# Redesigning a Minibinder for a Frog Galectin

The target is a galectin from Xenopus tropicalis, possibly a single domain of it: MDMQPDVKISNLGLHKGHCVEVRGRITKNVNRFAVNLGRDAKNLIMHCNPRFDYSVDKDTIILNAKINDVWGTEQKEPAFPFKAGSETLLIFDFDDCITVHLPDGKEIKFACRFPIDVVNYLDLCGLELTSITVR

The starting design is a minibinder of 91 residues: DEDGYIEVELSVPHDDEEHYIDVIFDLDEGRAYVYLDDPDEDEAFFTYDLDSRELTPEEGPSEEPRDIFRRPAKLIISILDSFDAFRRRRQ

Here is the predicted structure of the unmutated complex.
């Protein structure tokens, strides 16, 4: 079931070699939150979904891609430097792969599963945005 | 293909209703246009000038800014400043 976005950005224009920084407060009492990047809402090169307690996952980061509105295979990561109701910072480097920089300094790499030259779409779910920076 | 403008949509709860604030960034013009709920047929509620850093109510005379913009105003300006800085670096 897809989450309802709190923020949507179109025509972002993020080319390879650049990154986007997302700083926000994780919504109190959510069971998960997400940052999505891609061509549009149906074609996501990156779905970054920290799950506090959702489905079979507890304190687990789920990464995935979406192609023509179909989810791919989940990549599960055990690092979980998040607390509901707290502020967090995620940095997404866009290059030949996506690198996610976590608040504790760890990095997660996620392969680009379809050809993409520019990330035009970003949305946020379960995260009260305080700032976004494109570099 | 309506390229050339960055669009930001914020979902904002107000008085037990969900509202949408849409911001259209015209980076060539150096201005952003802020709308409430339906940008297709409505006049912009505010414009923001990236050079002067001035937020101007449209139809200014008697139209008061709605309280719904109070909380997101700082966020909108922060987003605008980030995109403007990024645009300048790519030039």

The site takes in the target's residues from Pro5 to His15, along with His18 and the strand from Leu129 to Arg135. The binder's first strand pairs with the target's strand from Asp6 to Ser10, while its helix lies against the Leu129 stretch and reaches the loop around His15.

Every structure and binding effect here is predicted by computation, not measured. Each round makes substitutions in the incumbent, the best design so far, and is judged against it.

## Round 1

Q: What happens when the binder takes Val8 to Arg, Ser11 to Pro and Ile79 to Lys together?

A: Predicted binding is far weaker, with no reliable docked structure, so the starting design stays. In that design, Val8 rests on the target's Ile9, Ser11 pairs backbones with its Asp6, and Ile79 grazes its Leu129. Proline lacks the amide hydrogen used in strand pairing, and the other substitutions put charges near greasy surfaces. Any of these could be responsible.

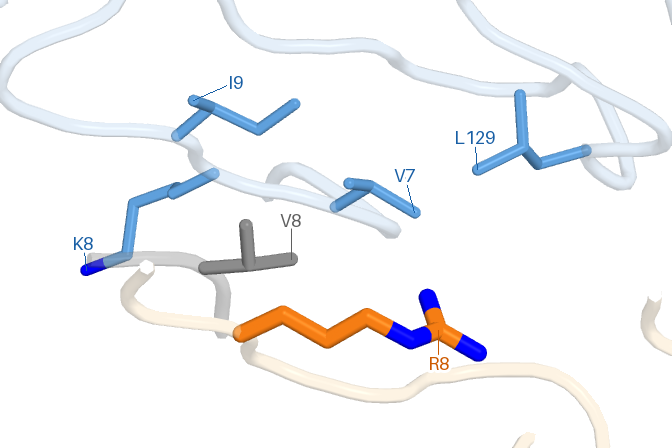
Val8 to Arg beside the target's Val7, Lys8, Ile9 and Leu129, with the old side chain gray, the new one orange and target residues blue. Here and below, any dashes link polar atoms that lie close in one sampled model; the discussion ignores those that don't recur across predictions.

## Round 2

Q: What does Asp3 to Pro do in the binder's opening loop?

A: It is predicted to improve binding, and this design becomes the incumbent. Aspartate only brushes the target's Asn11, whereas proline settles against it. The ring may also stiffen the loop in a useful position.

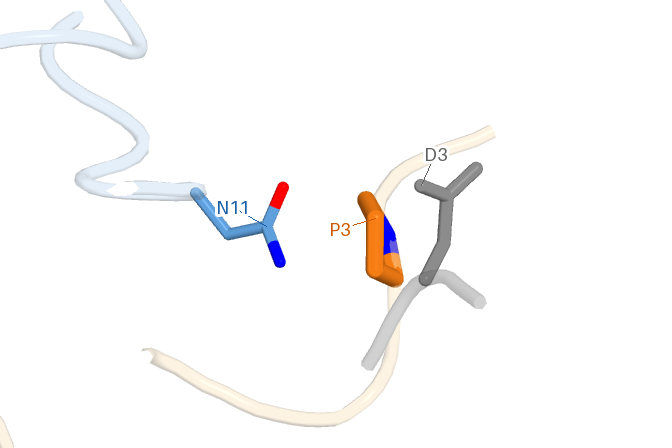
Asp3 to Pro with the target's Asn11.

## Round 3

Q: How does Arg71 to Asn, in the binder's helix, fare?

A: It is expected to hurt and is dropped. Neither residue makes lasting contact with the target, so the interface offers no explanation. Asparagine generally favors helices less than arginine does, which may matter.

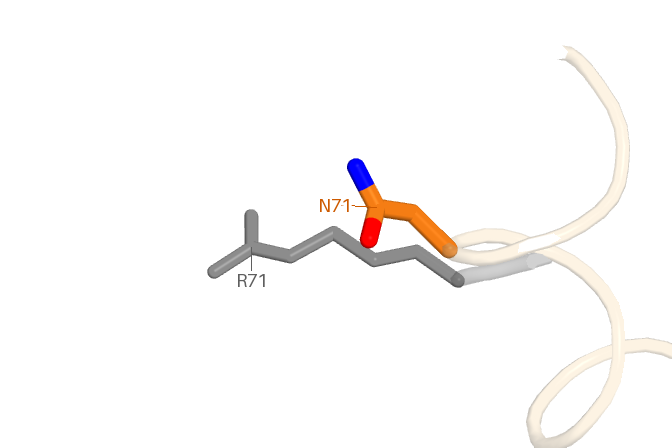
Arg71 to Asn, with no target residue near enough to draw.

## Round 4

Q: What follows from Glu9 to Gly in the binder's first strand?

A: Predicted binding is weaker, so Glu9 stays. Glycine keeps the backbone pairing with the target's Lys8 but gives up glutamate's packing and salt bridge with that lysine. The binder's Ile6 gains contact with the target's Asn11, apparently too little to compensate.

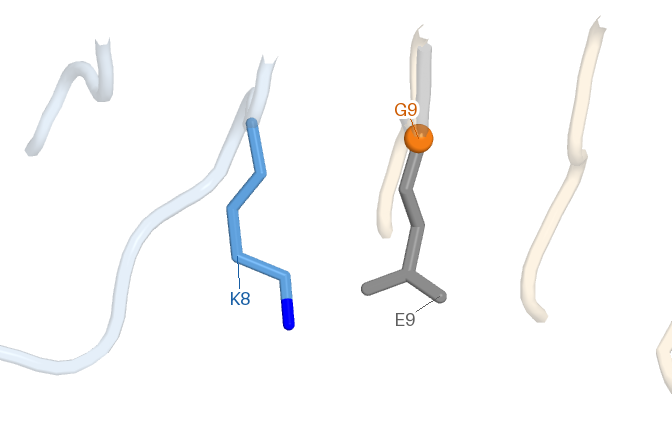
Glu9 to Gly with the target's Lys8.

## Round 5

Q: What comes of combining Glu2 to Lys, Tyr5 to His and Ile79 to Val?

A: This variant is far less likely to bind, by the model, and is set aside. Glu2 hydrogen-bonds to the target's His15 and lies against it, while lysine holds no regular contact. His5 keeps the backbone bond to the target's Asn11, and Val79 packs against its Ile132. The binder's Pro3 and Leu75 also lose their packing on Asn11 and Thr130, respectively. Losing the His15 contact is a plausible cause, but it is not isolated.

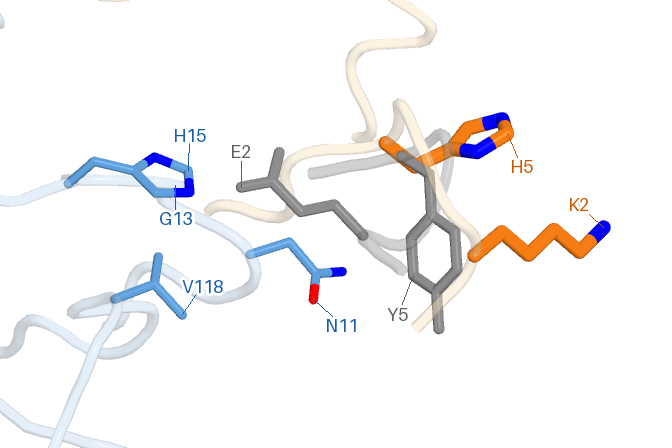
Tyr5 to His and Glu2 to Lys among the target's Asn11, Gly13, His15 and Val118.

## Round 6

Q: What is the effect of Ser82 to Met in the binder's helix?

A: It is predicted to impair binding, and the incumbent stands. Serine hydrogen-bonds to the backbone of the target's Val134. Methionine trades that bond for packing across Ile132, Thr133 and Val134. This strand edge seems to value a small polar partner above extra nonpolar contact.

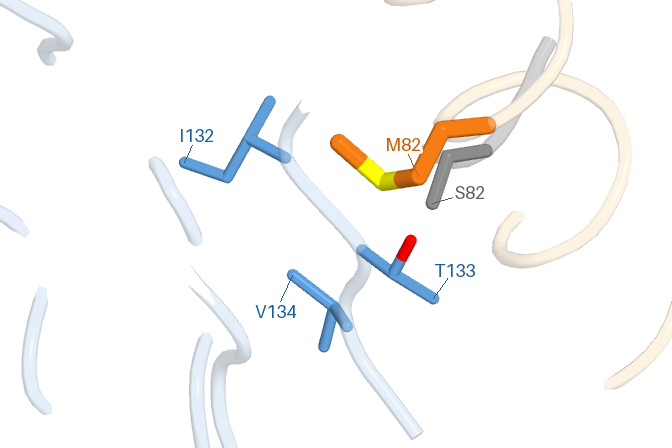
Ser82 to Met against the target's Ile132, Thr133 and Val134.

## Round 7

Q: How does the binder respond to Leu10 to Trp?

A: Predicted binding is weaker, so leucine is kept. Both side chains lie against the target's Val7, leaving no changed contact to account for the result. The bulky indole may simply fit less comfortably.

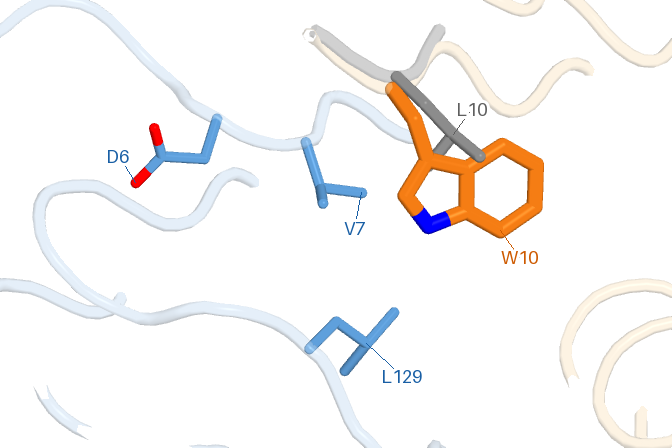
Leu10 to Trp near the target's Asp6, Val7 and Leu129.

## Round 8

Q: Where do Tyr5 to Ala, Glu9 to Leu and Arg90 to Leu leave the design?

A: Together they are expected to hurt, and none is adopted. Ala5 retains the backbone bond to the target's Asn11, though the binder's Pro3 loses its packing there. Leu9 still pairs with and touches the target's Lys8 but cannot form a salt bridge. Arg90 hydrogen-bonds to the target's His15 and Gly13 backbone, whereas leucine merely skims His18. The lost polar contacts probably matter, in unknown proportions.

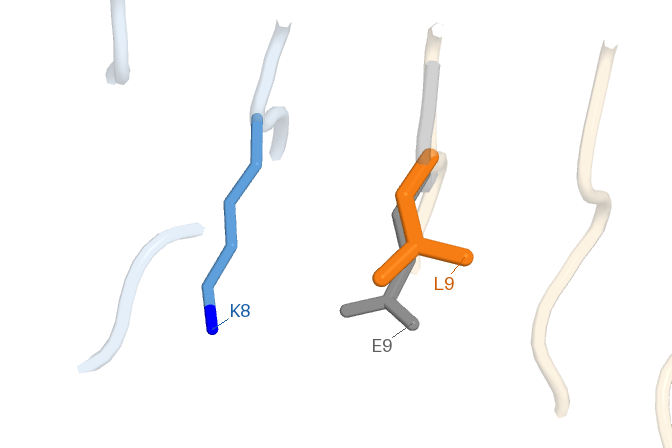
Glu9 to Leu with the target's Lys8.

## Round 9

Q: What about Pro3 to Asn, Glu9 to Arg and Arg89 to Ile?

A: The set is predicted to impair binding and is discarded. Asn3 lets go of the target's Asn11. Arg9 keeps only backbone pairing with the target's Lys8, placing like charges side by side. Ile89 faintly touches the target's Val134, where arginine bonds to the backbone. Each substitution removes something, so blame cannot be assigned to one.

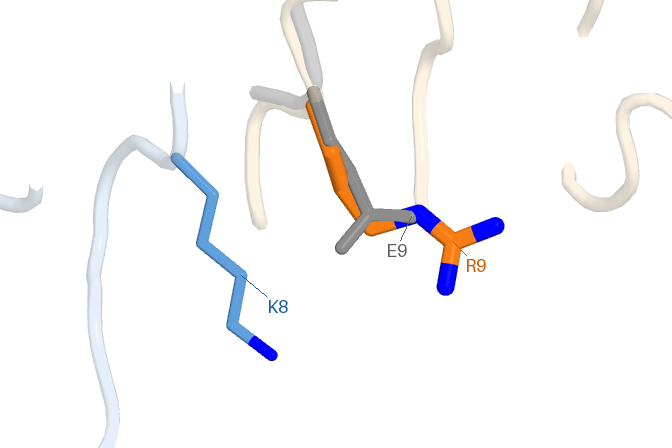
Glu9 to Arg with the target's Lys8.

## Round 10

Q: What results from Ile6 to Val, Glu9 to Ala and Phe86 to Trp?

A: Predicted binding is much weaker, and the model finds no convincing placement, so the incumbent remains. There, Ile6 lightly touches the target from Ile9 to Leu12, Glu9 forms its salt bridge, and Phe86 nestles against the target's His18, Val134 and Arg135. Alanine cannot make the bridge and tryptophan might crowd that patch, but neither explanation is tested separately.

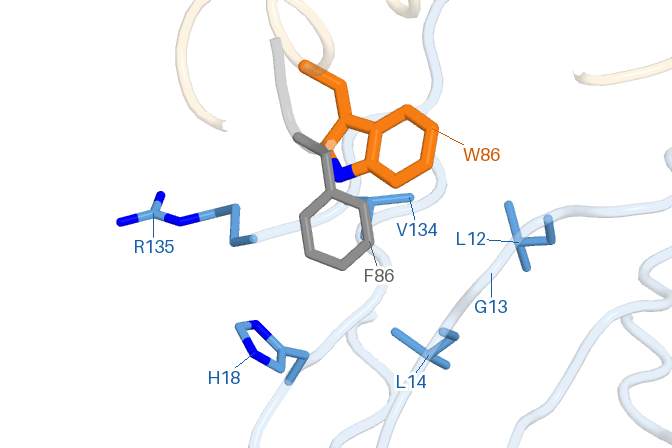
Phe86 to Trp amid target residues including Leu12, His18, Val134 and Arg135.

## Round 11

Q: What does Ile79 to Tyr do on its own?

A: It makes the design less likely to bind, by the model, so Ile79 stays. Isoleucine grazes the target's Leu129 and Ile132, while tyrosine packs firmly on Leu129. The added contact does not explain the decline; perhaps a large ring with a hydroxyl sits awkwardly on this nonpolar surface.

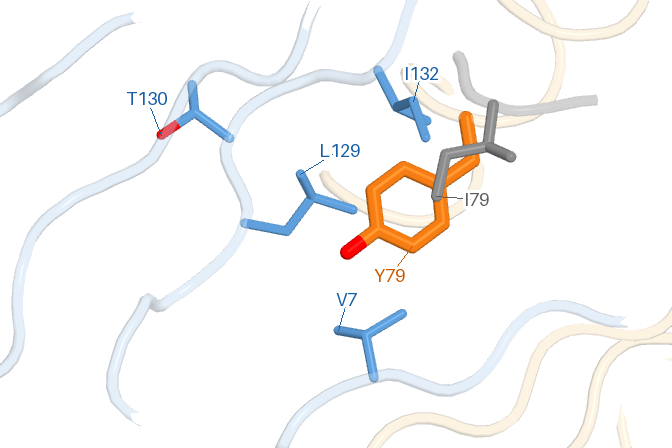
Ile79 to Tyr near the target's Val7, Leu129, Thr130 and Ile132.

## Round 12

Q: What is the outcome of Glu7 to Gln in the binder's strand?

A: Predicted binding is essentially unchanged, and the incumbent is retained. Either residue pairs with the target's Ser10 through the backbone, so the charge appears dispensable. The binder's Ile6 gains packing on the target's Asn11 without evident benefit.

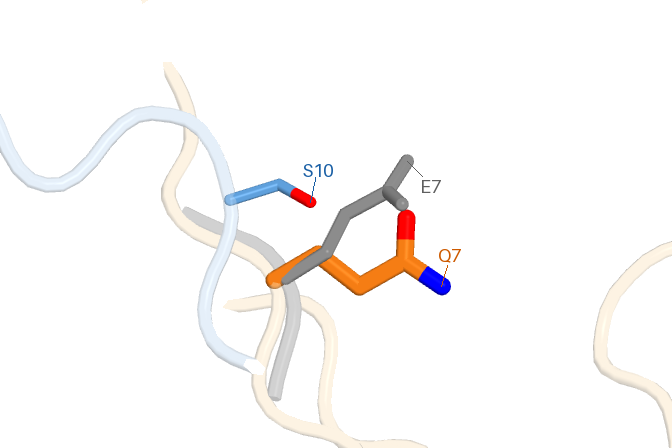
Glu7 to Gln with the target's Ser10.

## Round 13

Q: How do Glu2 to Lys, Glu9 to Arg and Leu75 to His fare together?

A: They are expected to hurt badly, leaving no dependable pose, and are rejected. In the incumbent, Glu2 engages the target's His15, Glu9 its Lys8, and Leu75 its Leu129 and Thr130. Reversing both charges while making a packing residue more polar could undermine the interface in several places at once.

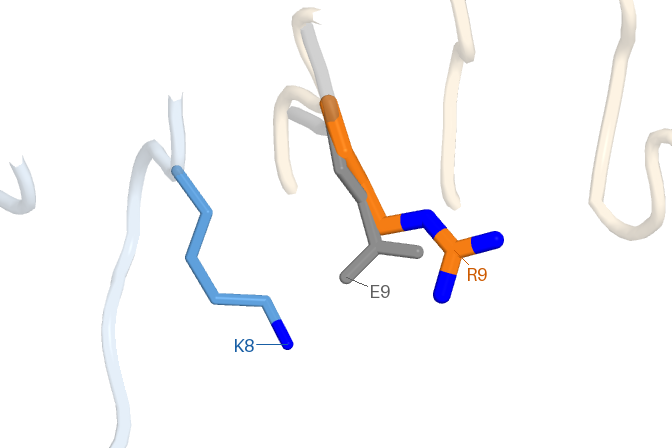
Glu9 to Arg beside the target's Lys8, with the variant overlaid on the earlier design's pose.

## Round 14

Q: What happens with Glu7 to Thr?

A: Predicted binding stays about level, so Glu7 remains. Threonine preserves the backbone pairing with the target's Ser10, just as glutamine does. The main chain seems to do the work here.

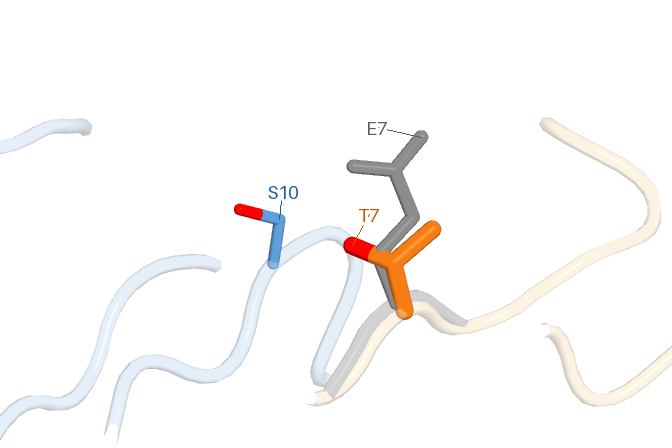
Glu7 to Thr with the target's Ser10.

## Round 15

Q: What follows from Val8 to Ile, Pro13 to Ile and Ala73 to Leu?

A: Predicted binding is stronger, and all three enter the incumbent. Ile8, like valine, rests on the target's Ile9, and may fill the space better. Binder positions 13 and 73 have no persistent target contact before or after, though the new residues could steady the strand and helix. The contacts do not reveal which substitution deserves credit.

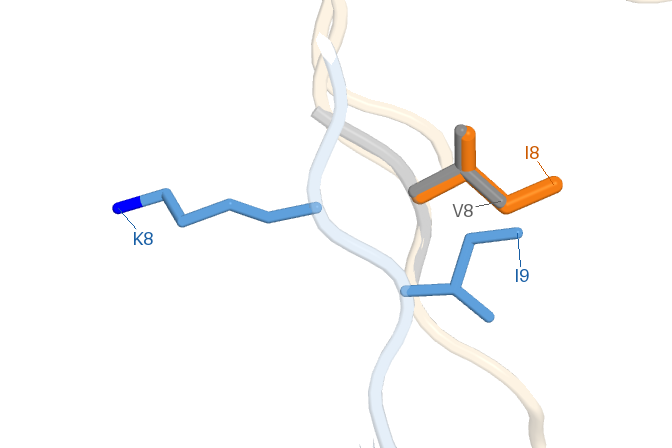
Val8 to Ile beside the target's Lys8 and Ile9.

## Round 16

Q: What does Tyr5 to Glu do in the binder's strand?

A: It is predicted to impair binding and is not kept. The backbone bond to the target's Asn11 survives, so the contacts leave this unexplained. Tyrosine may support the binder's own strand, an idea consistent with the earlier histidine and alanine variants, although those carry other substitutions.

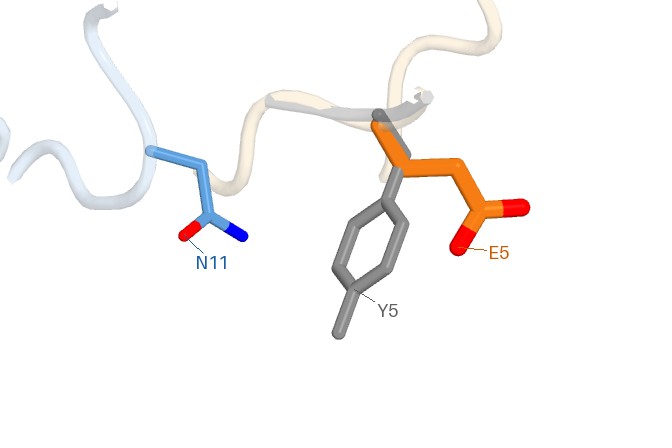
Tyr5 to Glu with the target's Asn11.

## Round 17

Q: What comes of Glu2 to Lys, Ile6 to Tyr and Ser82 to Thr?

A: The model makes this variant far less likely to bind and cannot place it with confidence, so the incumbent holds. There, Glu2 lies against the target's His15, Ile6 skims Ile9 through Leu12, and Ser82 bonds to the Val134 backbone. Threonine keeps a hydroxyl, but its methyl group or the larger tyrosine might crowd the interface. Lys2 also recurs from other sharply poorer variants, though it never appears alone.

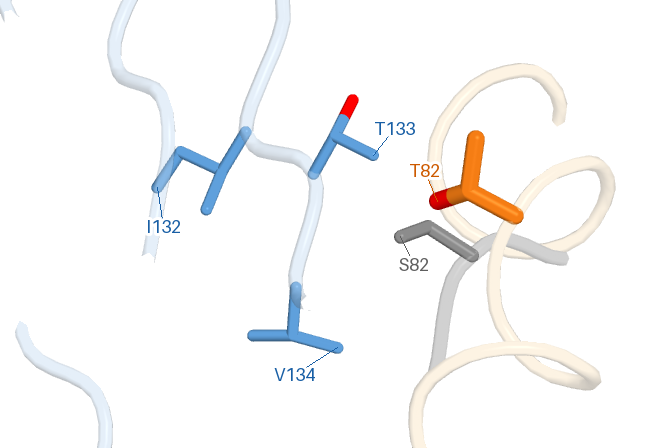
Ser82 to Thr near the target's Ile132, Thr133 and Val134, with the variant overlaid on the earlier design's pose.

## Round 18

Q: What is the effect of Phe83 to Leu in the binder's helix?

A: It is expected to help, and the variant becomes the incumbent. Phenylalanine presses against the target's Ile9, Leu12 and Val134, whereas leucine only brushes the latter two. Meanwhile, the binder's Arg90 gains a hydrogen bond to the target's His15. A smaller side chain may let the helix seat better, despite making less contact itself.

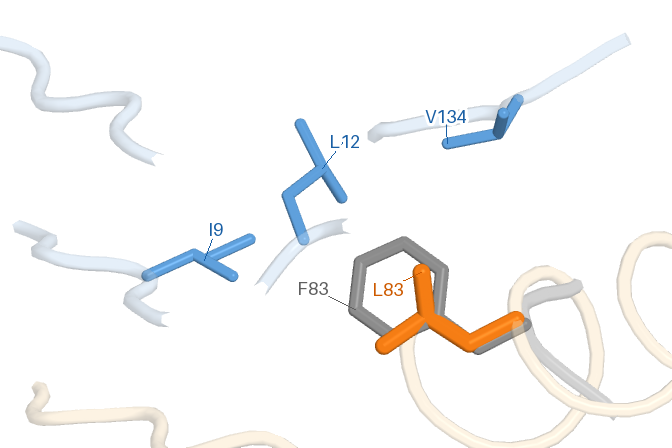
Phe83 to Leu with the target's Ile9, Leu12 and Val134.

## What this target wants

The best design overall is the one from round 18: DEPGYIEIELSVIHDDEEHYIDVIFDLDEGRAYVYLDDPDEDEAFFTYDLDSRELTPEEGPSEEPRDIFRRPLKLIISILDSLDAFRRRRQ

It carries Asp3 to Pro, Val8 to Ile, Pro13 to Ile, Ala73 to Leu and Phe83 to Leu. Its predicted binding is far stronger than the starting design's, and its interface is modelled with confidence.

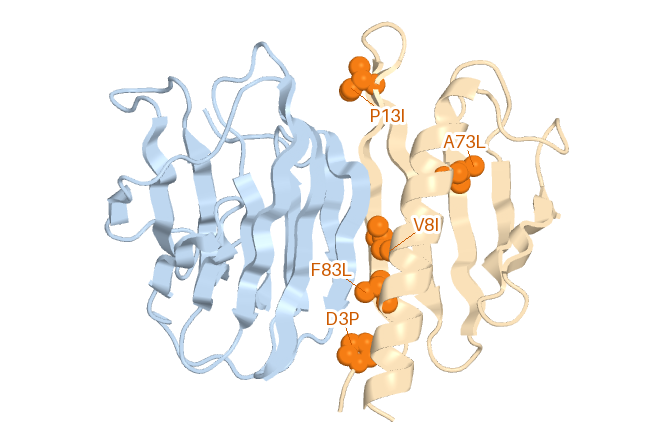
The final complex, with the target pale blue, the binder pale orange and side chains that differ from the start shown as orange spheres.

The predictions favor a binder strand whose positions 7, 9 and 11 pair backbones with the target's Ser10, Lys8 and Asp6. Position 7 tolerates glutamate, glutamine or threonine, while position 9 does best with glutamate facing the lysine. Moderate aliphatic side chains at 8 and 10 cover the target's Ile9 and Val7. Near its Asn11, proline is preferred at binder position 3 and tyrosine at 5.

Along the helix, the favored design sets Leu75 and Ile79 against the target's Leu129, Thr130 and Ile132, uses leucine at 83, and places Phe86 against the target's His18, Val134 and Arg135. The binder's Ser82 and Arg89 bond to the Val134 backbone, its Arg90 to Gly13 and His15, and its Glu2 to His15. Several of these are changed only in combination, so their individual worth is uncertain.

The predictions argue against large aromatics at binder positions 10 and 79, methionine at 82, asparagine at 71, glutamate at 5 and loss of the salt bridge at 9. More tentatively, they discourage lysine at 2 and proline within the paired strand. Added contact alone is a poor guide here: the model appears to favor modest side chains that leave the strand pairing and polar anchors intact.